The target is Cytotoxin, a bacterial protein, or possibly one domain of it.

Target sequence: MLEFAFTRSFQKSLKRLHSHEKVAIQREVDSFMLAMDVRQVPTGFGLKKLGSDLWEFRADLPIRVLFQWDKRTITFLFVGNHNEVQRFLKHYQ

Starting minibinder sequence: PLSEKVQRVIREVVAKYEPEMKARVLEEAFRINPAEGVFYLDLSLAYRIVRGYLDEFVSEKGERLTRREYAQVLQGLSHVAFDAVLDVFLNED

In silico complex, binder last:
Amino acid sequence: MLEFAFTRSFQKSLKRLHSHEKVAIQREVDSFMLAMDVRQVPTGFGLKKLGSDLWEFRADLPIRVLFQWDKRTITFLFVGNHNEVQRFLKHYQ
Amino acid sequence: PLSEKVQRVIREVVAKYEPEMKARVLEEAFRINPAEGVFYLDLSLAYRIVRGYLDEFVSEKGERLTRREYAQVLQGLSHVAFDAVLDVFLNED
């Protein structure tokens, strides 16, 4: 049974997106969760492993969604462009 | 593209069950852990709740759906419920 969690940093970063980007990201996150629930690794999402349990996928050009995947839990951490993700990762440690 | 029948069934299930379906998903499958500042969604439970309302509609109305039509209706209903959950979640203060 797969569980999805959302952090305050994800919430805040998503709220800062423009309205059209926010709608697009909500749809992509929903589609990603549905794909993961049926145990199919999403294709076309540009899924990339960044570390031992840290991942990103591309939801909308140039927006990326950063998440942690630990066994049966996927935790959404942050959404933003490349530079914003890199900045987040430096502070995340 | 969805057939007119599939679109009609989605609209009718939404018209009849949307407030109740959303309330149960939010109450039973969506959790807030304020101490950790994290929000949880049990997607498998949310999916079962949405499926339950579709099955009730099918039984009550005597609706006949092929396997493909059922899957298409369920997918459409799941997106509606999950979009509502994400919207509430992302607008939570």

Every structure described here, and every gain, loss or lack of change, is a computed estimate rather than a measurement.

## Variant 1: N91->E

The mutation N91->E, in the binder's third helix, scores below the starting design. The original asparagine only grazes target K15, so a glutamate might look like a natural partner for that positive charge. However, the variant cannot be placed reliably on the target, which leaves no new contacts to explain the drop. N91 stays.

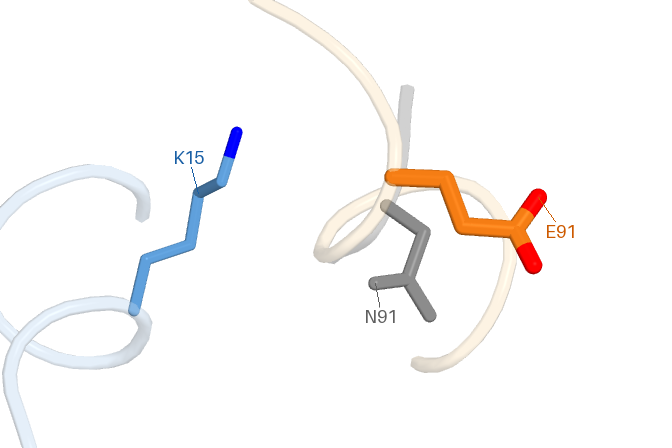
Binder N91->E beside target K15, with the old side chain in gray, the new one in orange and the target in blue. Throughout, dashed lines are the polar contacts of just the one model drawn; a bond that most other predictions lack is treated as absent in the text.

## Variant 2: L41->K and N91->I

Together, L41->K and N91->I score below the starting design and are set aside. Binder L41, in the second strand, forms a backbone hydrogen bond with target F4 and rests against target M33, while binder N91 just reaches target K15. The variant's placement is uncertain. A charge beside the nonpolar methionine could be costly, but the effects of the two mutations cannot be separated.

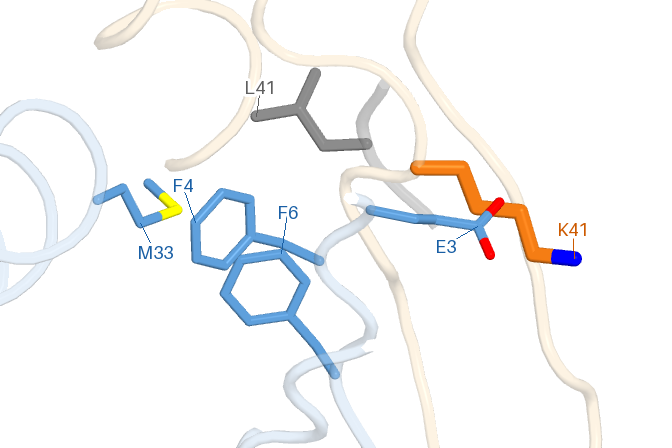
Binder L41->K near target E3, F4, F6 and M33, with the variant laid onto the earlier design's pose.

## Variant 3: F82->Y and D83->E

With F82->Y and D83->E in its third helix, the binder scores below the starting design. Originally, F82 lies against target D30 and L34, and D83 forms a salt bridge with target R27 while sitting near the like charge of D30. The mutations add only a hydroxyl and a methylene group, yet no dependable model of the complex emerges to show which matters. Neither is kept.

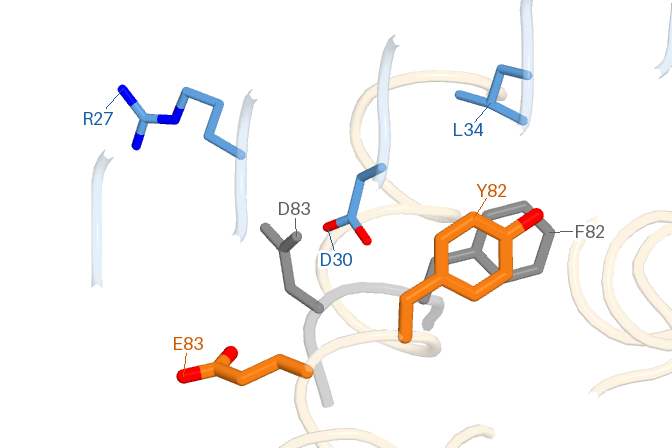
Binder F82->Y and D83->E with target R27, D30 and L34.

## Variant 4: L86->Y

L86->Y, also in the third helix, scores far above the starting design and becomes the best design so far. The leucine touches target F6 and Q26. The tyrosine lies against target Q26 and D30, hydrogen bonding to the backbone of Q26 and to D30. Tyrosine offers both a broad ring and a hydroxyl that can donate and accept hydrogen bonds, which probably suits this polar stretch of target helix. Elsewhere, binder L43 gains contact with target L34 and binder D93 gains a backbone hydrogen bond with target R8, while binder V38 eases away from target A5.

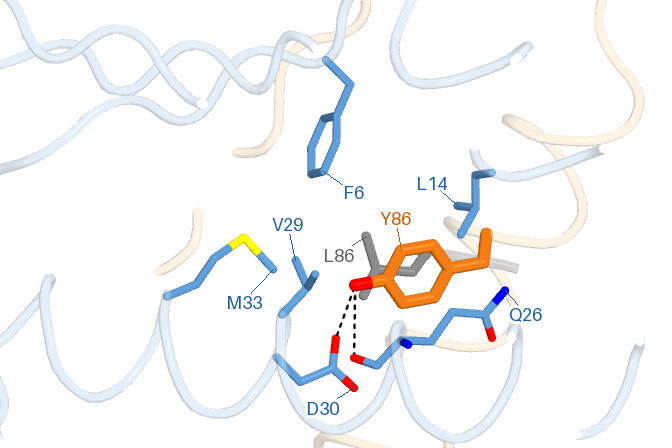
Binder L86->Y among target F6, L14, Q26, V29, D30 and M33.

## Variant 5: H79->F

Added to the design carrying Y86, H79->F scores about level with it. Both rings, projecting from the third helix, sit against target R27 and D30, but phenylalanine cannot make the histidine's hydrogen bond to D30. That bond seems to be dispensable, or its loss is offset by other small shifts. H79 is retained.

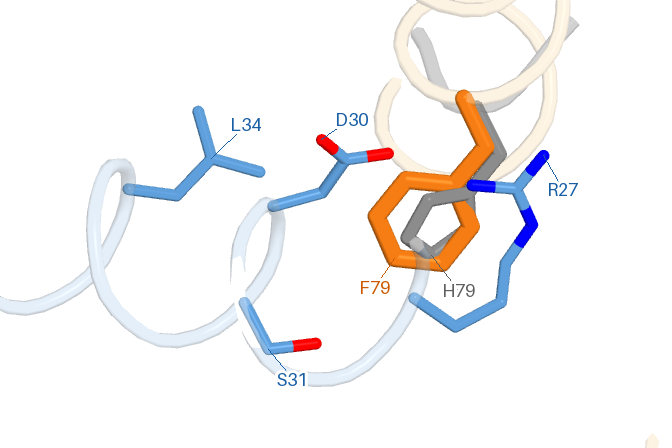
Binder H79->F with target R27, D30, S31 and L34.

## Variant 6: A23->E

A23->E scores neither clearly above nor below the best design so far. Position 23 is in the binder's first helix, where neither alanine nor glutamate makes lasting contact with the target. The added charge presumably has little bearing on the interface, and it is not carried forward.

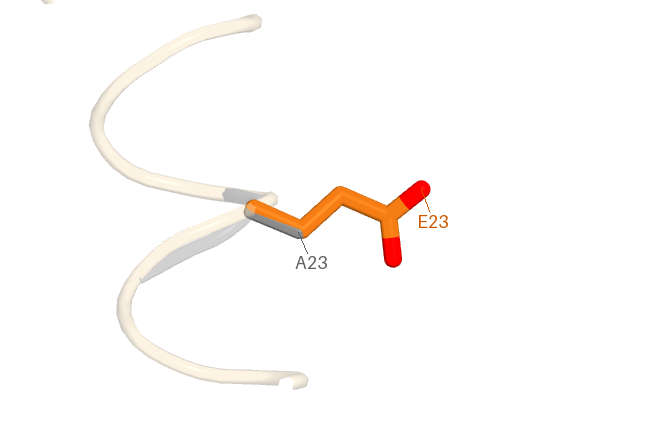
Binder A23->E, with no target residue close enough to be drawn.

## Variant 7: L41->R

The variant with L41->R scores far below the best design so far. Arginine preserves the strand's backbone hydrogen bond with target F4, touches target F6 and even forms a salt bridge with target D30. However, the leucine's contact with target M33 is gone, as is the bond between binder D93 and target R8. The likely lesson is that a new salt bridge need not repay the loss of a well-fitted hydrophobic side chain. L41 stays.

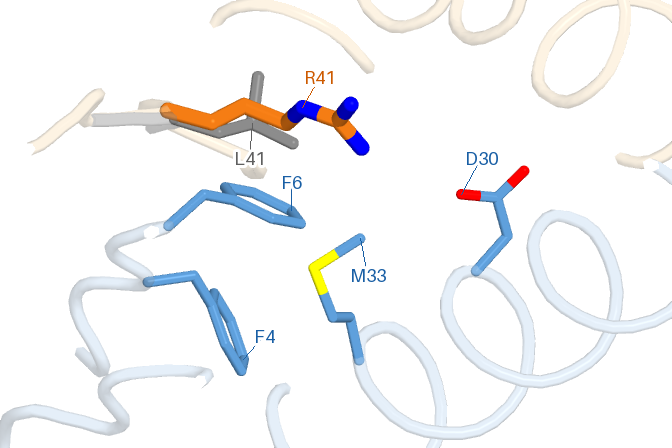
Binder L41->R with target F4, F6, D30 and M33.

## Variant 8: L90->F

L90->F, late in the third helix, scores on a par with the best design so far and is not adopted. Both residues touch target L14 and K22, and the ring leans on target K15 where the leucine has a backbone hydrogen bond. Contacts around target Q11 also shift: binder G37 and F39 gain interactions with it, while binder F89 and E92 lose their backbone hydrogen bonds to it. These changes may roughly cancel.

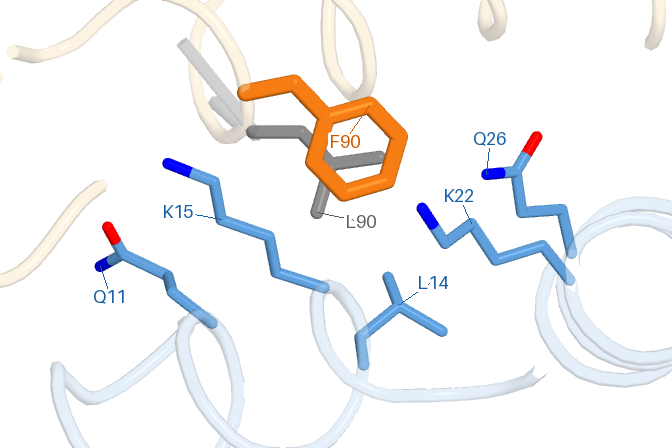
Binder L90->F among target Q11, L14, K15, K22 and Q26.

## Variant 9: L41->S

With L41->S, the binder scores far below the best design so far, so leucine again stays. Serine maintains the backbone pairing with target F4 but loses the contact with target M33. A small polar residue and a long charged one now share the same loss and the same outcome. This suggests that position 41 needs a hydrophobic side chain against M33 as well as its backbone bond.

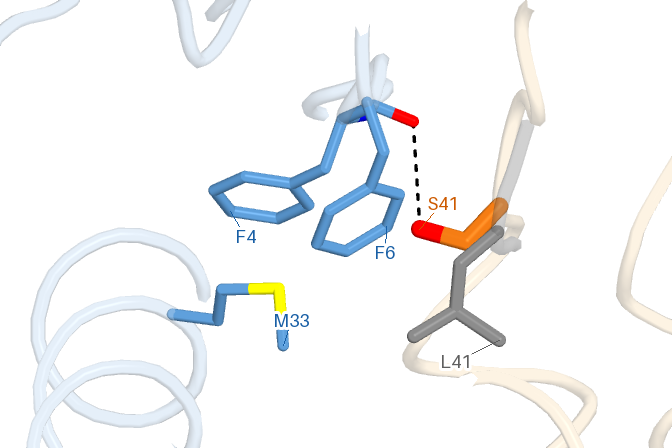
Binder L41->S with target F4, F6 and M33.

## Variant 10: L43->W

L43->W, in the binder's second helix, scores about the same as the best design so far. Tryptophan meets the same target residues as leucine: F4, M33, L34 and D37. This largely hydrophobic patch apparently accommodates a much bigger side chain without rewarding it, and the mutation is left out.

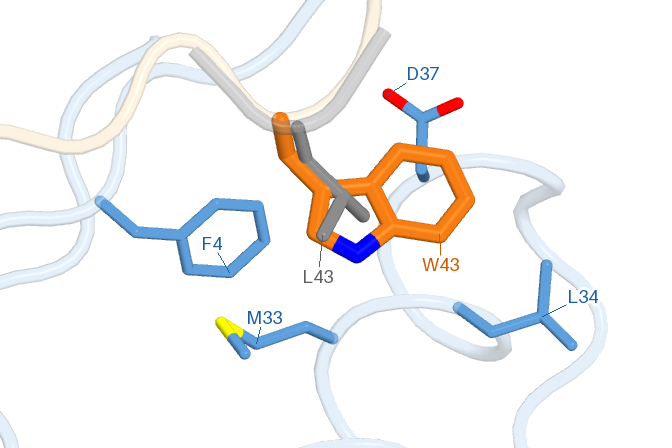
Binder L43->W against target F4, M33, L34 and D37.

## Variant 11: F89->Y

The third-helix mutation F89->Y scores far below the best design so far and is dropped. The phenylalanine nestles against target F6, F10 and Q11. Tyrosine holds on to Q11 and adds a hydrogen bond to the backbone of target T7, but loses both aromatic neighbours. Satisfying the hydroxyl may draw the ring out of its nonpolar site, so the residue that helps at binder position 86 is a poor match here.

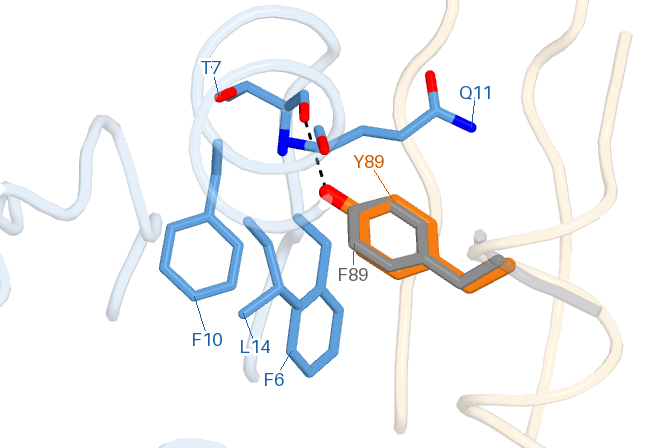
Binder F89->Y with target F6, T7, F10, Q11 and L14.

## Variant 12: S44->R

S44->R scores roughly even with the best design so far. The serine, in the second helix, touches target M1 and hydrogen bonds to target D37. Arginine touches both and makes a salt bridge with D37. The cost of ordering a long side chain and stripping water from the charges may absorb any benefit. S44 remains.

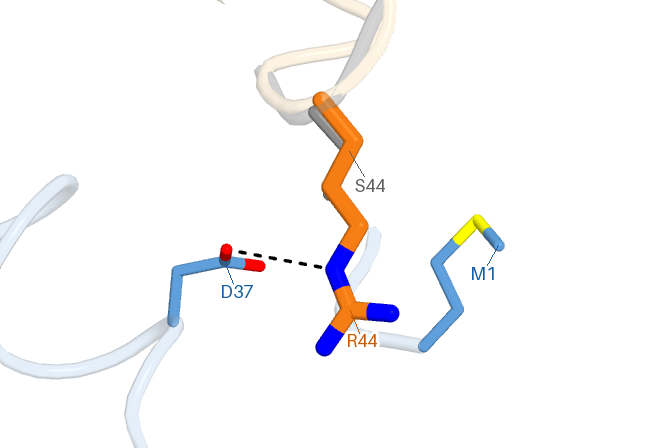
Binder S44->R beside target M1 and D37.

## Variant 13: L43->V

The variant carrying L43->V scores far above the best design so far and takes its place, so V43 joins Y86. Valine touches target F4, M33, L34 and D37, just as leucine and tryptophan do, and binder F82 now also reaches target M33. The shorter, branched side chain may let the binder's helices settle closer to the target, though the contacts alone do not account for so large a gain.

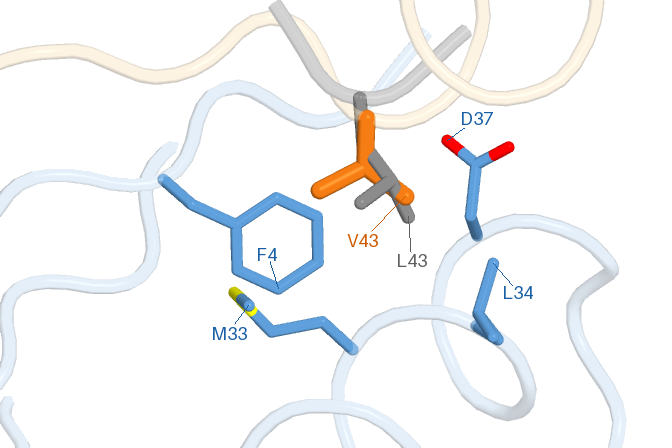
Binder L43->V against target F4, M33, L34 and D37.

## Variant 14: F89->I

F89->I scores about level with the new best design so far and is not kept. Isoleucine still meets target F6 and Q11, but gives up the contact with target F10 and the backbone hydrogen bond to Q11. Binder G37 and F39 gain contacts with Q11, while binder E92 loses its bond there. An aromatic ring thus seems optional at position 89, perhaps provided that a nonpolar side chain still covers F6.

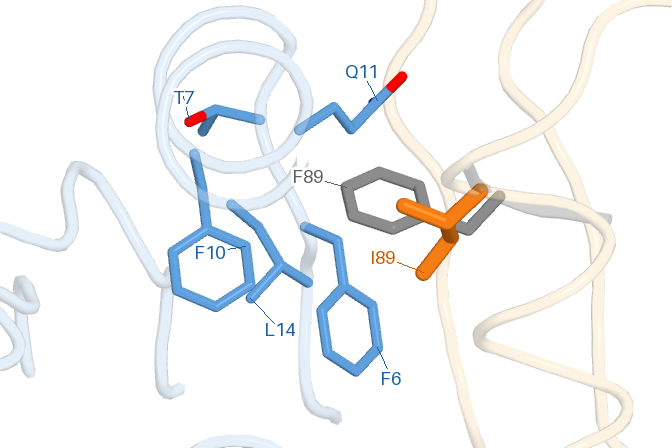
Binder F89->I with target F6, T7, F10, Q11 and L14.

## Variant 15: F89->W

With F89->W, the design scores below the best design so far. Tryptophan reproduces the phenylalanine's contacts with target F6, F10 and Q11, but nearby binder Y86 loses its hydrogen bond to the backbone of target Q26. The larger ring may fit only by disturbing its neighbour one helical turn away. F89 stays.

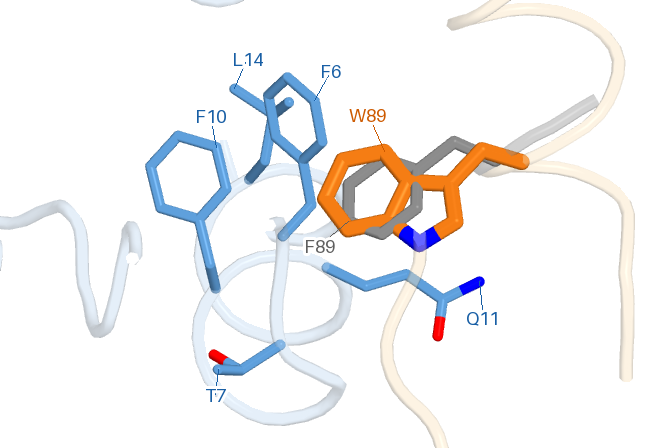
Binder F89->W with target F6, T7, F10, Q11 and L14.

## Variant 16: V38->K and L90->Q

The pair V38->K and L90->Q scores above the best design so far, and both mutations are carried forward. In the second strand, V38 only brushes target A5 and F6, and lysine adds just a glancing contact with target T75. Binder L90 touches target L14 and K22 and has a backbone hydrogen bond with target K15, whereas glutamine lies along K15 and hydrogen bonds to K22.

Elsewhere, binder G37 pairs with the backbone of target R8, binder F39 reaches target Q11 and binder Y86 reaches target L14, while a salt bridge between binder R31 and target E3 is lost. A polar amide plausibly suits a site flanked by lysines, but neither mutation is tested alone, so neither can take the credit.

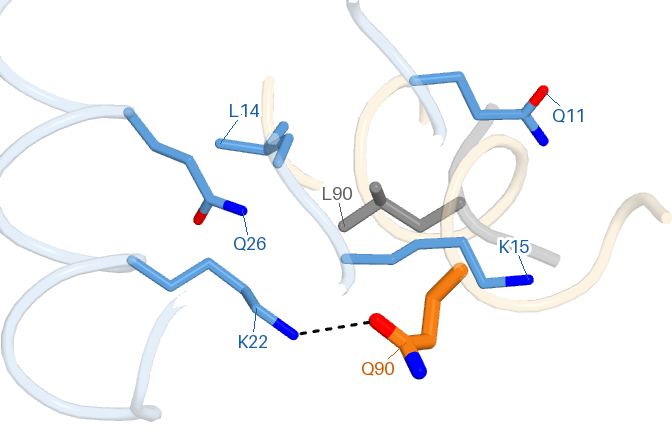
Binder L90->Q among target Q11, L14, K15, K22 and Q26.

## Variant 17: D93->Y

D93->Y, in the binder's C-terminal loop, scores below the best design so far and is not adopted. The aspartate residue has a backbone hydrogen bond with target R8, whereas tyrosine finds no stable partner. Binder F39 also loses contact with R8, and binder E92 loses its bond to target Q11. An acidic residue may help hold this tail near the positively charged arginine.

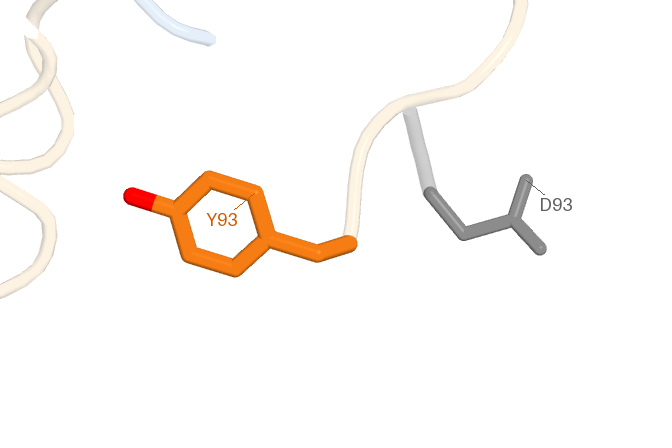
Binder D93->Y, with the old binder laid onto the new pose and no target residue close enough to be drawn.

## What the predictions favor

The best design overall is variant 16, which carries V38->K, L43->V, L86->Y and L90->Q. It scores far above the starting design, and its interface is predicted with confidence.

Final sequence: PLSEKVQRVIREVVAKYEPEMKARVLEEAFRINPAEGKFYLDVSLAYRIVRGYLDEFVSEKGERLTRREYAQVLQGLSHVAFDAVYDVFQNED

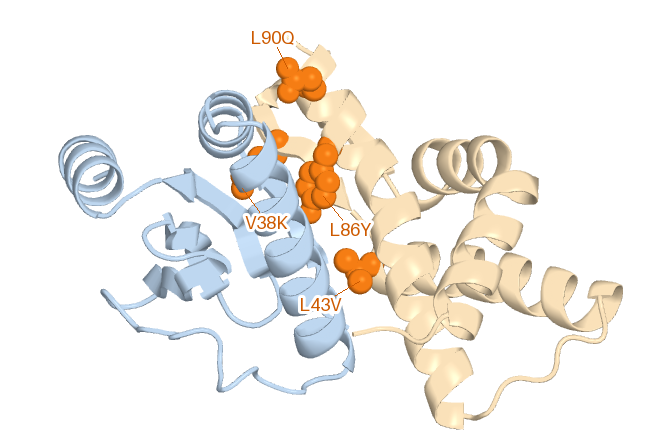
The whole final complex, with the target in pale blue, the binder in pale orange and the side chains that differ from the start as orange spheres.

The predictions favor a binder that pairs a strand with the target's own, joining the backbones of binder G37, F39 and L41 to target R8, F6 and F4. Hydrophobic side chains support that pairing: leucine at binder position 41 against target M33, compact valine at 43 against target F4, M33 and L34, and phenylalanine or isoleucine at 89 against target F6.

Along the target's helices, the favored design mixes close packing with polar contacts. Tyrosine at binder position 86 hydrogen bonds to target Q26 and D30, with binder F82 resting nearby and binder D83 paired with target R27. Glutamine at binder position 90 is favored in combination with lysine at 38. The larger side chains tried at binder positions 43, 44 and 79 bring no predicted gain.

The changes to avoid in the binder are polar or charged residues at 41, tyrosine or tryptophan at 89, glutamate at 91, tyrosine at 93, and F82->Y combined with D83->E. Above all, the predictions argue against trading the hydrophobic contacts of binder positions 41 and 89 for a new hydrogen bond or salt bridge.